The target is a cupin 2 conserved barrel domain-containing protein from Paulinella, or possibly one domain of it. The site is a patch of strands and neighbouring loops, and the binder is a nanobody.

Target sequence: MRLTEKWGFSIGKRWGESNEYKYLATDNLLNYPCPQPGHKDNEVLLEKTHFRLERIHLNSNTTPYGQWNSHKESLWLLIIQGNLVVQLHGENDLRSLTSGDNLVITACHHYRVVQTDLDPGTICLGLFWSD

Starting nanobody: DVQLVESGGGLVQAGGSLGLSCAASGTTISDAVVGWYRQAPGKQREMVATSIEDGSTAYADSAKGRFTISRDNAKNTVYLQMNSLKPEDTAVYYCNYVLPISPDTSRTYWGQGTQVTVSS

Structure prediction before any mutation:
């Protein structure tokens, strides 16, 4: 089993540099441009010592066969828009998720992203935390 | 060049069955996530069924219990058996092949589509 920290729901680009760039208006996470086919766009919305919250937008960006993702943080994943198929290591059935569905991938558990929606893509909220 | 060619579409009465196939060339499907999508007029293309490399599958709720995806790696072909067809299953059906290239990029390939029409 090959493990890599760079695939799956890995940490995206930070939004802004400091608190002085705070939002001055209401933001709608559904109003962002869809990534190109095969790509993803992650944005850290909030980060503190023990957790971070990311917006995750996927368009057919998946994990290669034979590779598995894992991270030290636990992840609570909520599907806001679209569909997502995830393989959890050790399970015979794939997890097929749609808007409103959520799941916890506990710290260090191995998983793959195996399919997403096309444009407008799959949009998720990911809460990563450490104990 | 990678090509995916769907076949098996056609006109069928409600309650009937159709078998779709998708022949791949220029690549092998054994290392790929493969799937079937469909697009009805005026609607977004939606996932119907997915098969991953180890044979595990997933289905959209609308397809569960009626559709079966399968693959034959030796023939480099993916199949969709559709039973108990309903008029709302009328759509162009596309096969899809996804190959991850890097953490930031996957290649996606599509067939030309095959029309399925279910009459009442």
């Amino acid at each position: 089993m090959r493990l890599t920290e760079k695939w799956g729901f890995s940490i995206g680009k930070r939004w802004g540099e400091s608190n002085e760039y705070k939002y001055l208006a209401t933001d709608n996470l559904l109003n962002y441009p869809c990534p190109q086919p095969g790509h993803k766009d992650n944005e850290v919305l909030l980060e503190k010592t023990h957790f971070r919250l990311e917006r995750i937008h996927l368009n057919s960006n998946t994990t290669p066969y034979g590779q598995w993702n894992s991270h030290k943080e636990s992840l609570w994943l909520l599907i806001i828009q679209g569909n997502l198929v995830v393989q959890l290591h050790g399970e015979n059935d794939l997890r097929s998720l749609t808007s409103g569905d959520n799941l916890v991938i506990t710290a260090c558990h191995h998983y793959r992203v195996v399919q997403t929606d096309l444009d407008p893509g799959t949009i998720c909220l990911g809460l990563f935390w450490s104990d | 060049d990678v090509q995916l060619v769907e076949s098996g579409g056609g006109l069928v009465q409600a309650g009937g069955s159709l078998g779709l196939s998708c022949a791949a060339s220029g690549t092998t499907i054994s290392d790929a996530v493969v799937g079937w999508y469909r697009q009805a007029p005026g609607k977004q293309r939606e996932m119907v069924a997915t098969s991953i490399e180890d044979g595990s599958t997933a289905y959209a709720d609308s397809a569960k219990g009626r559709f079966t995806i399968s693959r034959d790696n030796a023939k480099n072909t993916v199949y969709l058996q559709m039973n108990s067809l309903k008029p709302e299953d009328t759509a162009v059906y596309y096969c899809n092949y996804v190959l991850p290239i890097s953490p930031d990029t996957s290649r996606t390939y599509w067939g030309q589509g095959t029309q399925v029409t279910v009459s009442s």

All structures here are computed, and every verdict on binding comes from prediction rather than measurement. Numbering runs sequentially along each chain, without an antibody scheme. Mutations are always in the nanobody, and each candidate is compared with the template, the best design so far.

## Candidate 1

V33 in CDR1 rests against target V114, and T105 in CDR3 hydrogen-bonds to target H39. Does V33→Y + T105→H bind less or more avidly than the template?

Prediction: Less avidly. No reliable pose emerges, and neither larger side chain can be blamed individually.

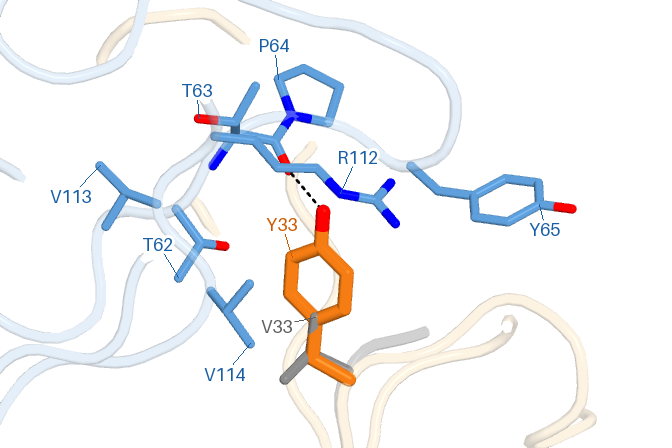
V33→Y near target T62, Y65 and V114, with the old side chain gray, the new one orange and target residues blue. Throughout, dashed lines are the polar contacts of just the one model drawn; the description keeps to bonds found in a majority of the models.

## Candidate 2

E53 in CDR2 touches target Y65 and forms a salt bridge with R112, while D104 in CDR3 grazes the target around N61. Is binding diminished by E53→D + D104→E?

Prediction: Yes, diminished. The binding mode is uncertain. Both mutations keep their charge, so side-chain length may matter.

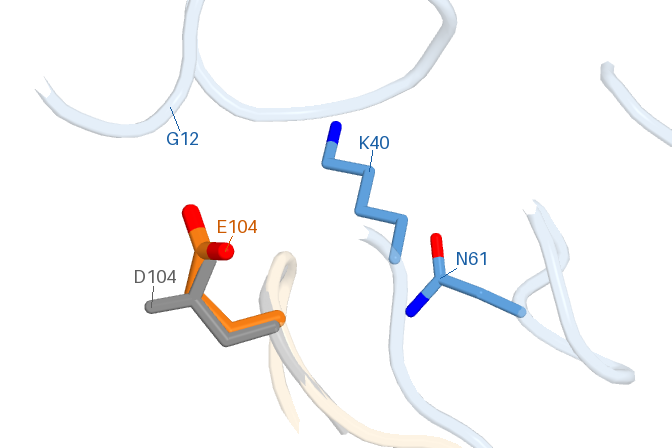
D104→E near target G12, K40 and N61.

## Candidate 3

D104 only brushes target G38, H39, K40 and N61. Does D104→E alone cost us any binding?

Prediction: No, it gains binding, and this becomes the template. E104 makes a backbone hydrogen bond to target N61, perhaps because the loop settles differently. The previous loss therefore points to E53→D: aspartate may be too short to pair well with target R112.

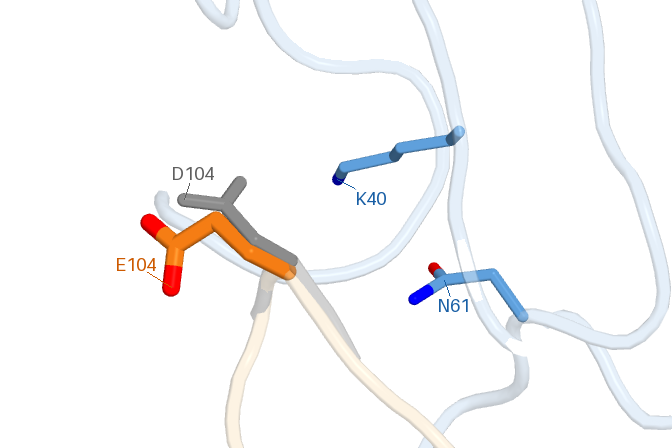
D104→E near target K40 and N61.

## Candidate 4

I29 in CDR1 has no lasting contact, V33 now only skims target R112, V114 and Q115, and E53 pairs with R112. Would you expect I29→V + V33→Y + E53→D to loosen the hold?

Prediction: Yes, it loosens greatly. No dependable pose is found. The shortened E53 is a suspect, though not isolated here.

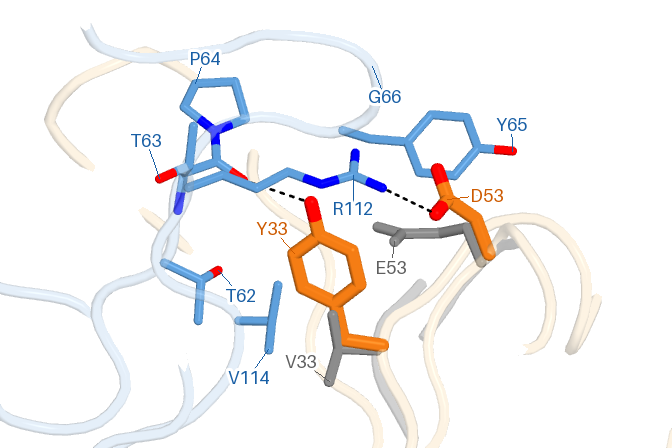
V33→Y + E53→D near target Y65, R112 and V114.

## Candidate 5

N96, at the base of CDR3, scarcely meets target Q115. Would N96→S be considered an affinity-maturing change?

Prediction: No, it erodes affinity sharply. The model cannot place the binder confidently, and so faint a contact does not explain the loss.

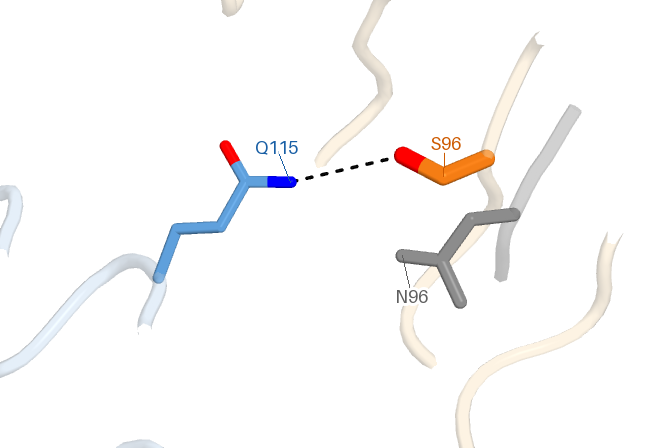
N96→S near target Q115.

## Candidate 6

In CDR3, P103 lies against target K6 and W7 and bonds through its backbone to N61. S106 hydrogen-bonds to the target backbone at G38, S60 and T62. Is P103→M + S106→H a better, worse or equivalent binder?

Prediction: A much worse binder. No trustworthy pose remains. Losing proline's rigidity or crowding serine's small niche could be responsible.

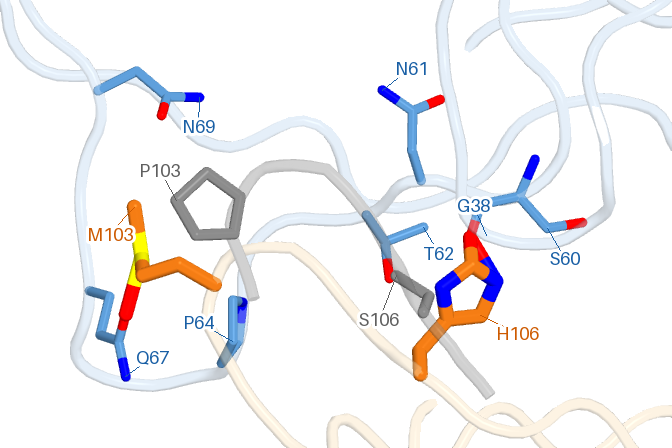
P103→M + S106→H near target G38, S60, N61 and T62.

## Candidate 7

V33 skims target V114. In CDR3, P100 sits against target W7, T62 and P64, and P103 against K6 and W7. Does V33→Y + P100→R + P103→D bind less or more avidly?

Prediction: Less avidly. Y33 reaches target T62, Y65, R112 and V114 and hydrogen-bonds to the T63 backbone. R100 lies along target P64, Y65 and Q67, and D103 bonds to Q67. However, CDR3 loses its links to target H39 and the G38 backbone, which may outweigh these additions.

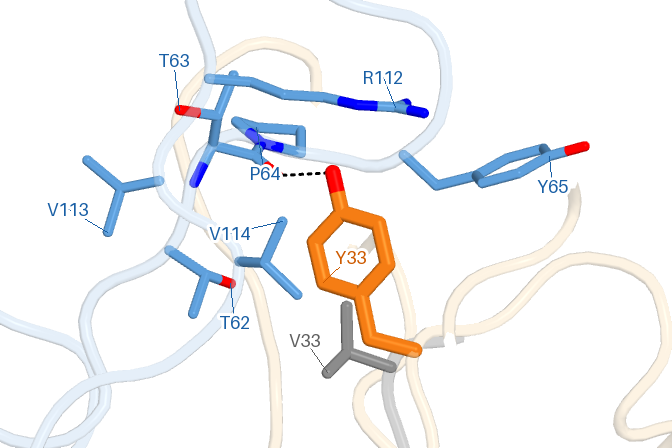
V33→Y near target T62, T63, Y65, R112 and V114.

## Candidate 8

P100 nestles against target W7, T62 and P64. Is binding diminished by P100→R alone?

Prediction: Yes, greatly diminished. No pose is convincing. A compact, rigid proline probably shapes this loop better than a long, charged arginine, which may also account for the previous loss.

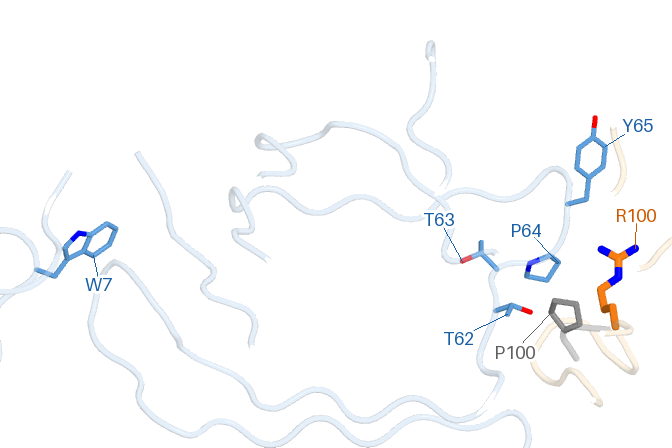
P100→R near target W7, T62 and P64.

## Candidate 9

E53 pairs with target R112, and T108 in CDR3 hardly reaches target G38 and S60. Does E53→D + T108→W cost us any binding?

Prediction: Yes, much binding is lost. The pose is unresolved. With the suspect E53→D present, tryptophan cannot be judged separately.

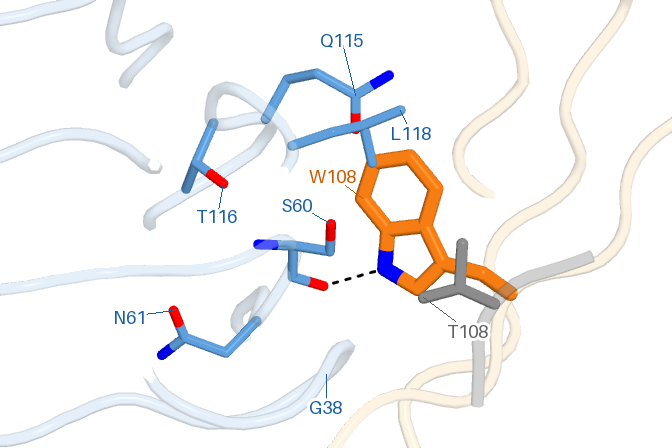
T108→W near target G38, S60 and L118.

## Candidate 10

I52 in CDR2 contacts target L94 and V114, E53 pairs with R112, and T105 bonds to H39. Would you expect I52→V + E53→D + T105→H to loosen the hold?

Prediction: Yes, it loosens markedly. No credible pose appears. Every candidate carrying D53 has ranked lower, consistent with a need for glutamate's reach, although the other mutations may contribute.

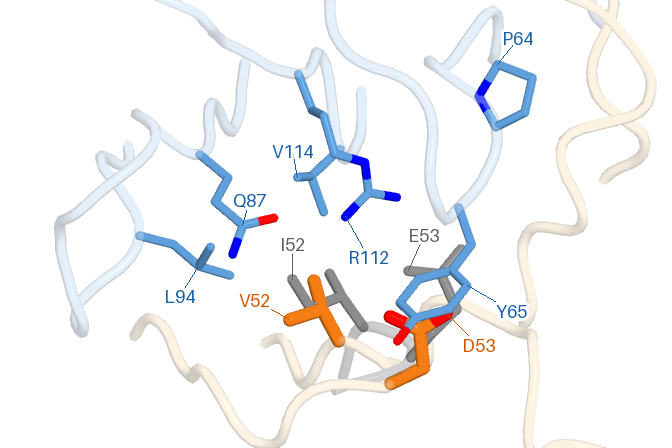
I52→V + E53→D near target L94, R112 and V114.

## Candidate 11

D31 in CDR1 has no stable contact, V33 grazes target V114, and S56 in CDR2 touches target L94. Would D31→Q + V33→Y + S56→L mature affinity?

Prediction: No, affinity stays about flat, so the template is kept. Q31 meets target Y65, Y33 again spreads from T62 to V114, and L56 covers N92 and L94. Meanwhile V98 and P100 leave target T62, and P100 also leaves W7, so gains and losses may cancel.

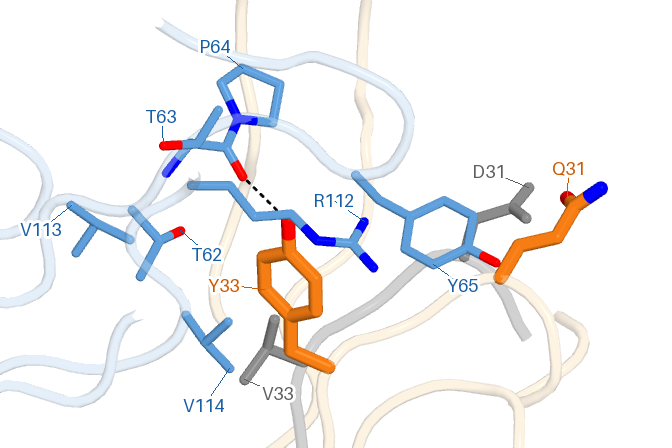
D31→Q + V33→Y near target T62, Y65 and V114.

## Candidate 12

S102 in CDR3 lies at the fringe of target W7 and N61. Is S102→R a better, worse or equivalent binder?

Prediction: A far worse binder. No pose is reliable enough to show why, though arginine may be too bulky here.

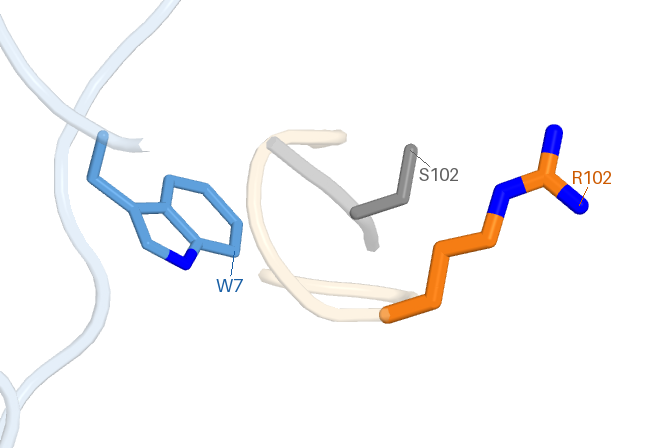
S102→R near target W7, overlaid on the template's pose.

## Candidate 13

V33 skims target V114, I52 contacts L94 and V114, and S56 touches L94. Does V33→Y + I52→V + S56→L bind less or more avidly?

Prediction: More avidly, and all three mutations enter the template. The pose shifts. Y33 fits against target T62, T63, Y65 and V114, bonding to the T63 backbone. V52 retains isoleucine's partners, and L56 covers target D93 and L94.

Candidate 11 shared Y33 and L56, so the difference lies in shortening residue 52 or keeping D31. The smaller valine may make room for its larger neighbours.

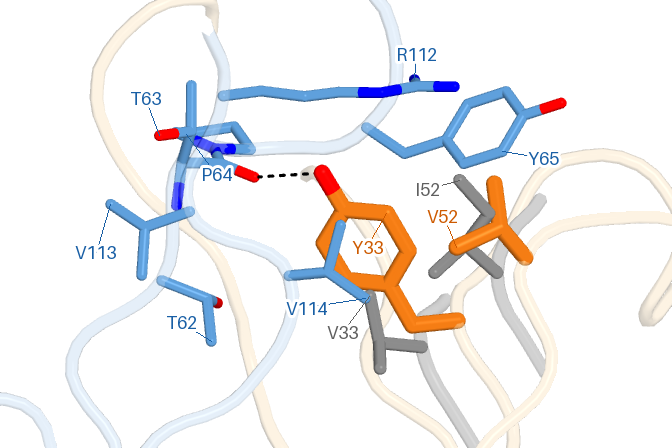
V33→Y + I52→V near target T63, Y65 and V114.

## Candidate 14

In this template, D31 leans on target Y65, A32 barely reaches it, and P103 only grazes target P64 and Q67. Is binding diminished by D31→L + A32→P + P103→L?

Prediction: Yes, severely diminished. The binder has no well-defined placement. Adding one proline and removing another could distort both loops, but the cause is not isolated.

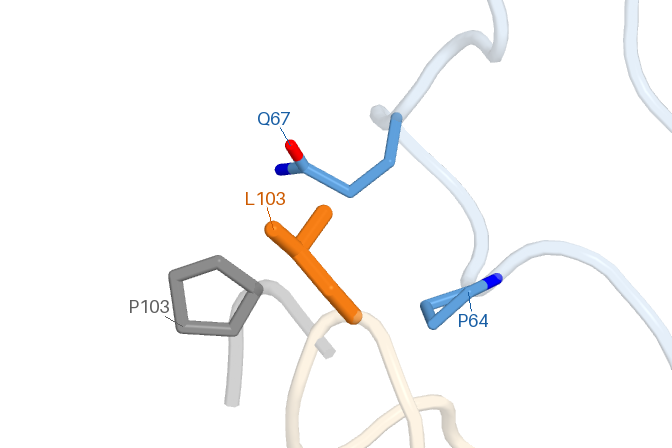
P103→L near target P64 and Q67, overlaid on the template's pose.

## Candidate 15

P103 brushes target P64 and Q67, and T108 has no persistent contact. Does P103→D + T108→W cost us any binding?

Prediction: No, it gains binding, and both mutations join the template. D103 hydrogen-bonds to target Q67 through both side chain and backbone. W108 lies against target S60, T62 and L118 and bonds to the S60 backbone. Aspartate suits glutamine's amide, while tryptophan offers a broad ring and a hydrogen-bond donor. Either or both may explain the gain.

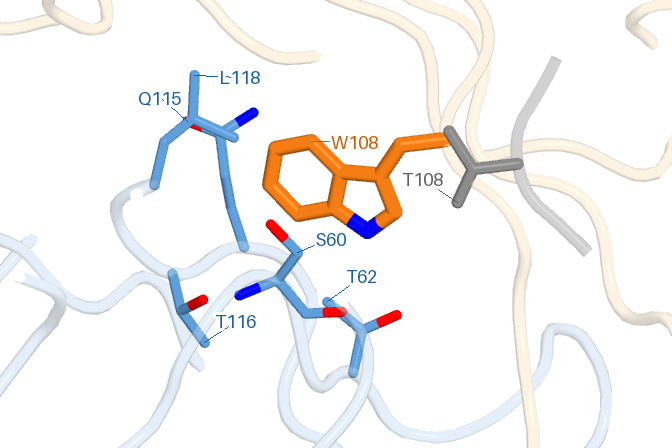
T108→W near target S60, T62 and L118.

## Candidate 16

T50 in CDR2 touches target V85 and hydrogen-bonds to Q115. Y59 barely meets target S96, and V98 barely meets T62. Would you expect T50→A + Y59→Q + V98→R to loosen the hold?

Prediction: Yes, it loosens considerably. Q59 gains a backbone bond to target S96, and R98 touches T62 and bonds to the V114 backbone. But A50 loses the Q115 bond and V85 contact, while Y33 leaves target R112 and W108 leaves T62. The missing hydroxyl or crowding by arginine could be the cause.

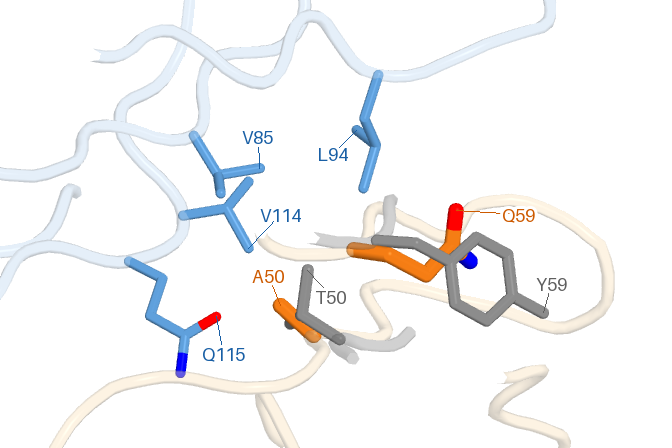
T50→A + Y59→Q near target V85, V114 and Q115.

## What this target wants

The best design is candidate 15, carrying V33→Y + I52→V + S56→L + P103→D + D104→E + T108→W. It is predicted to bind far better than the start, with moderate confidence in its interface.

Final nanobody: DVQLVESGGGLVQAGGSLGLSCAASGTTISDAYVGWYRQAPGKQREMVATSVEDGLTAYADSAKGRFTISRDNAKNTVYLQMNSLKPEDTAVYYCNYVLPISDETSRWYWGQGTQVTVSS

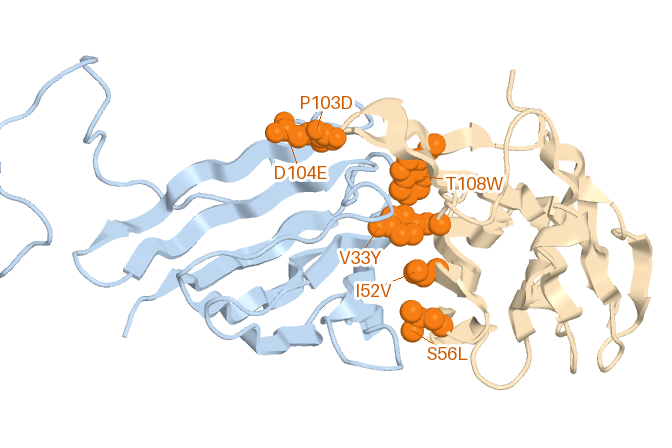
The final complex, with the target pale blue, the binder pale orange and side chains changed from the start as orange spheres.

The predictions favor aromatic side chains at binder positions 33 and 108, spanning target T62, Y65 and V114 on one side and S60 and L118 on the other. They also favor nonpolar V52, L56 and A58 around target L94. These preferences come from combinations, so individual contributions remain uncertain.

The modelled polar anchors are E53 with target R112, Y37 and T50 with target Q115, and D103 with target Q67. Binder E104 helped on its own, though it has no steady contact in the final model.

The predictions argue for keeping N96, P100 and S102, and against shortening E53 or placing arginine at 100 or 102. Added contacts alone do not ensure better predicted binding when existing ones are displaced.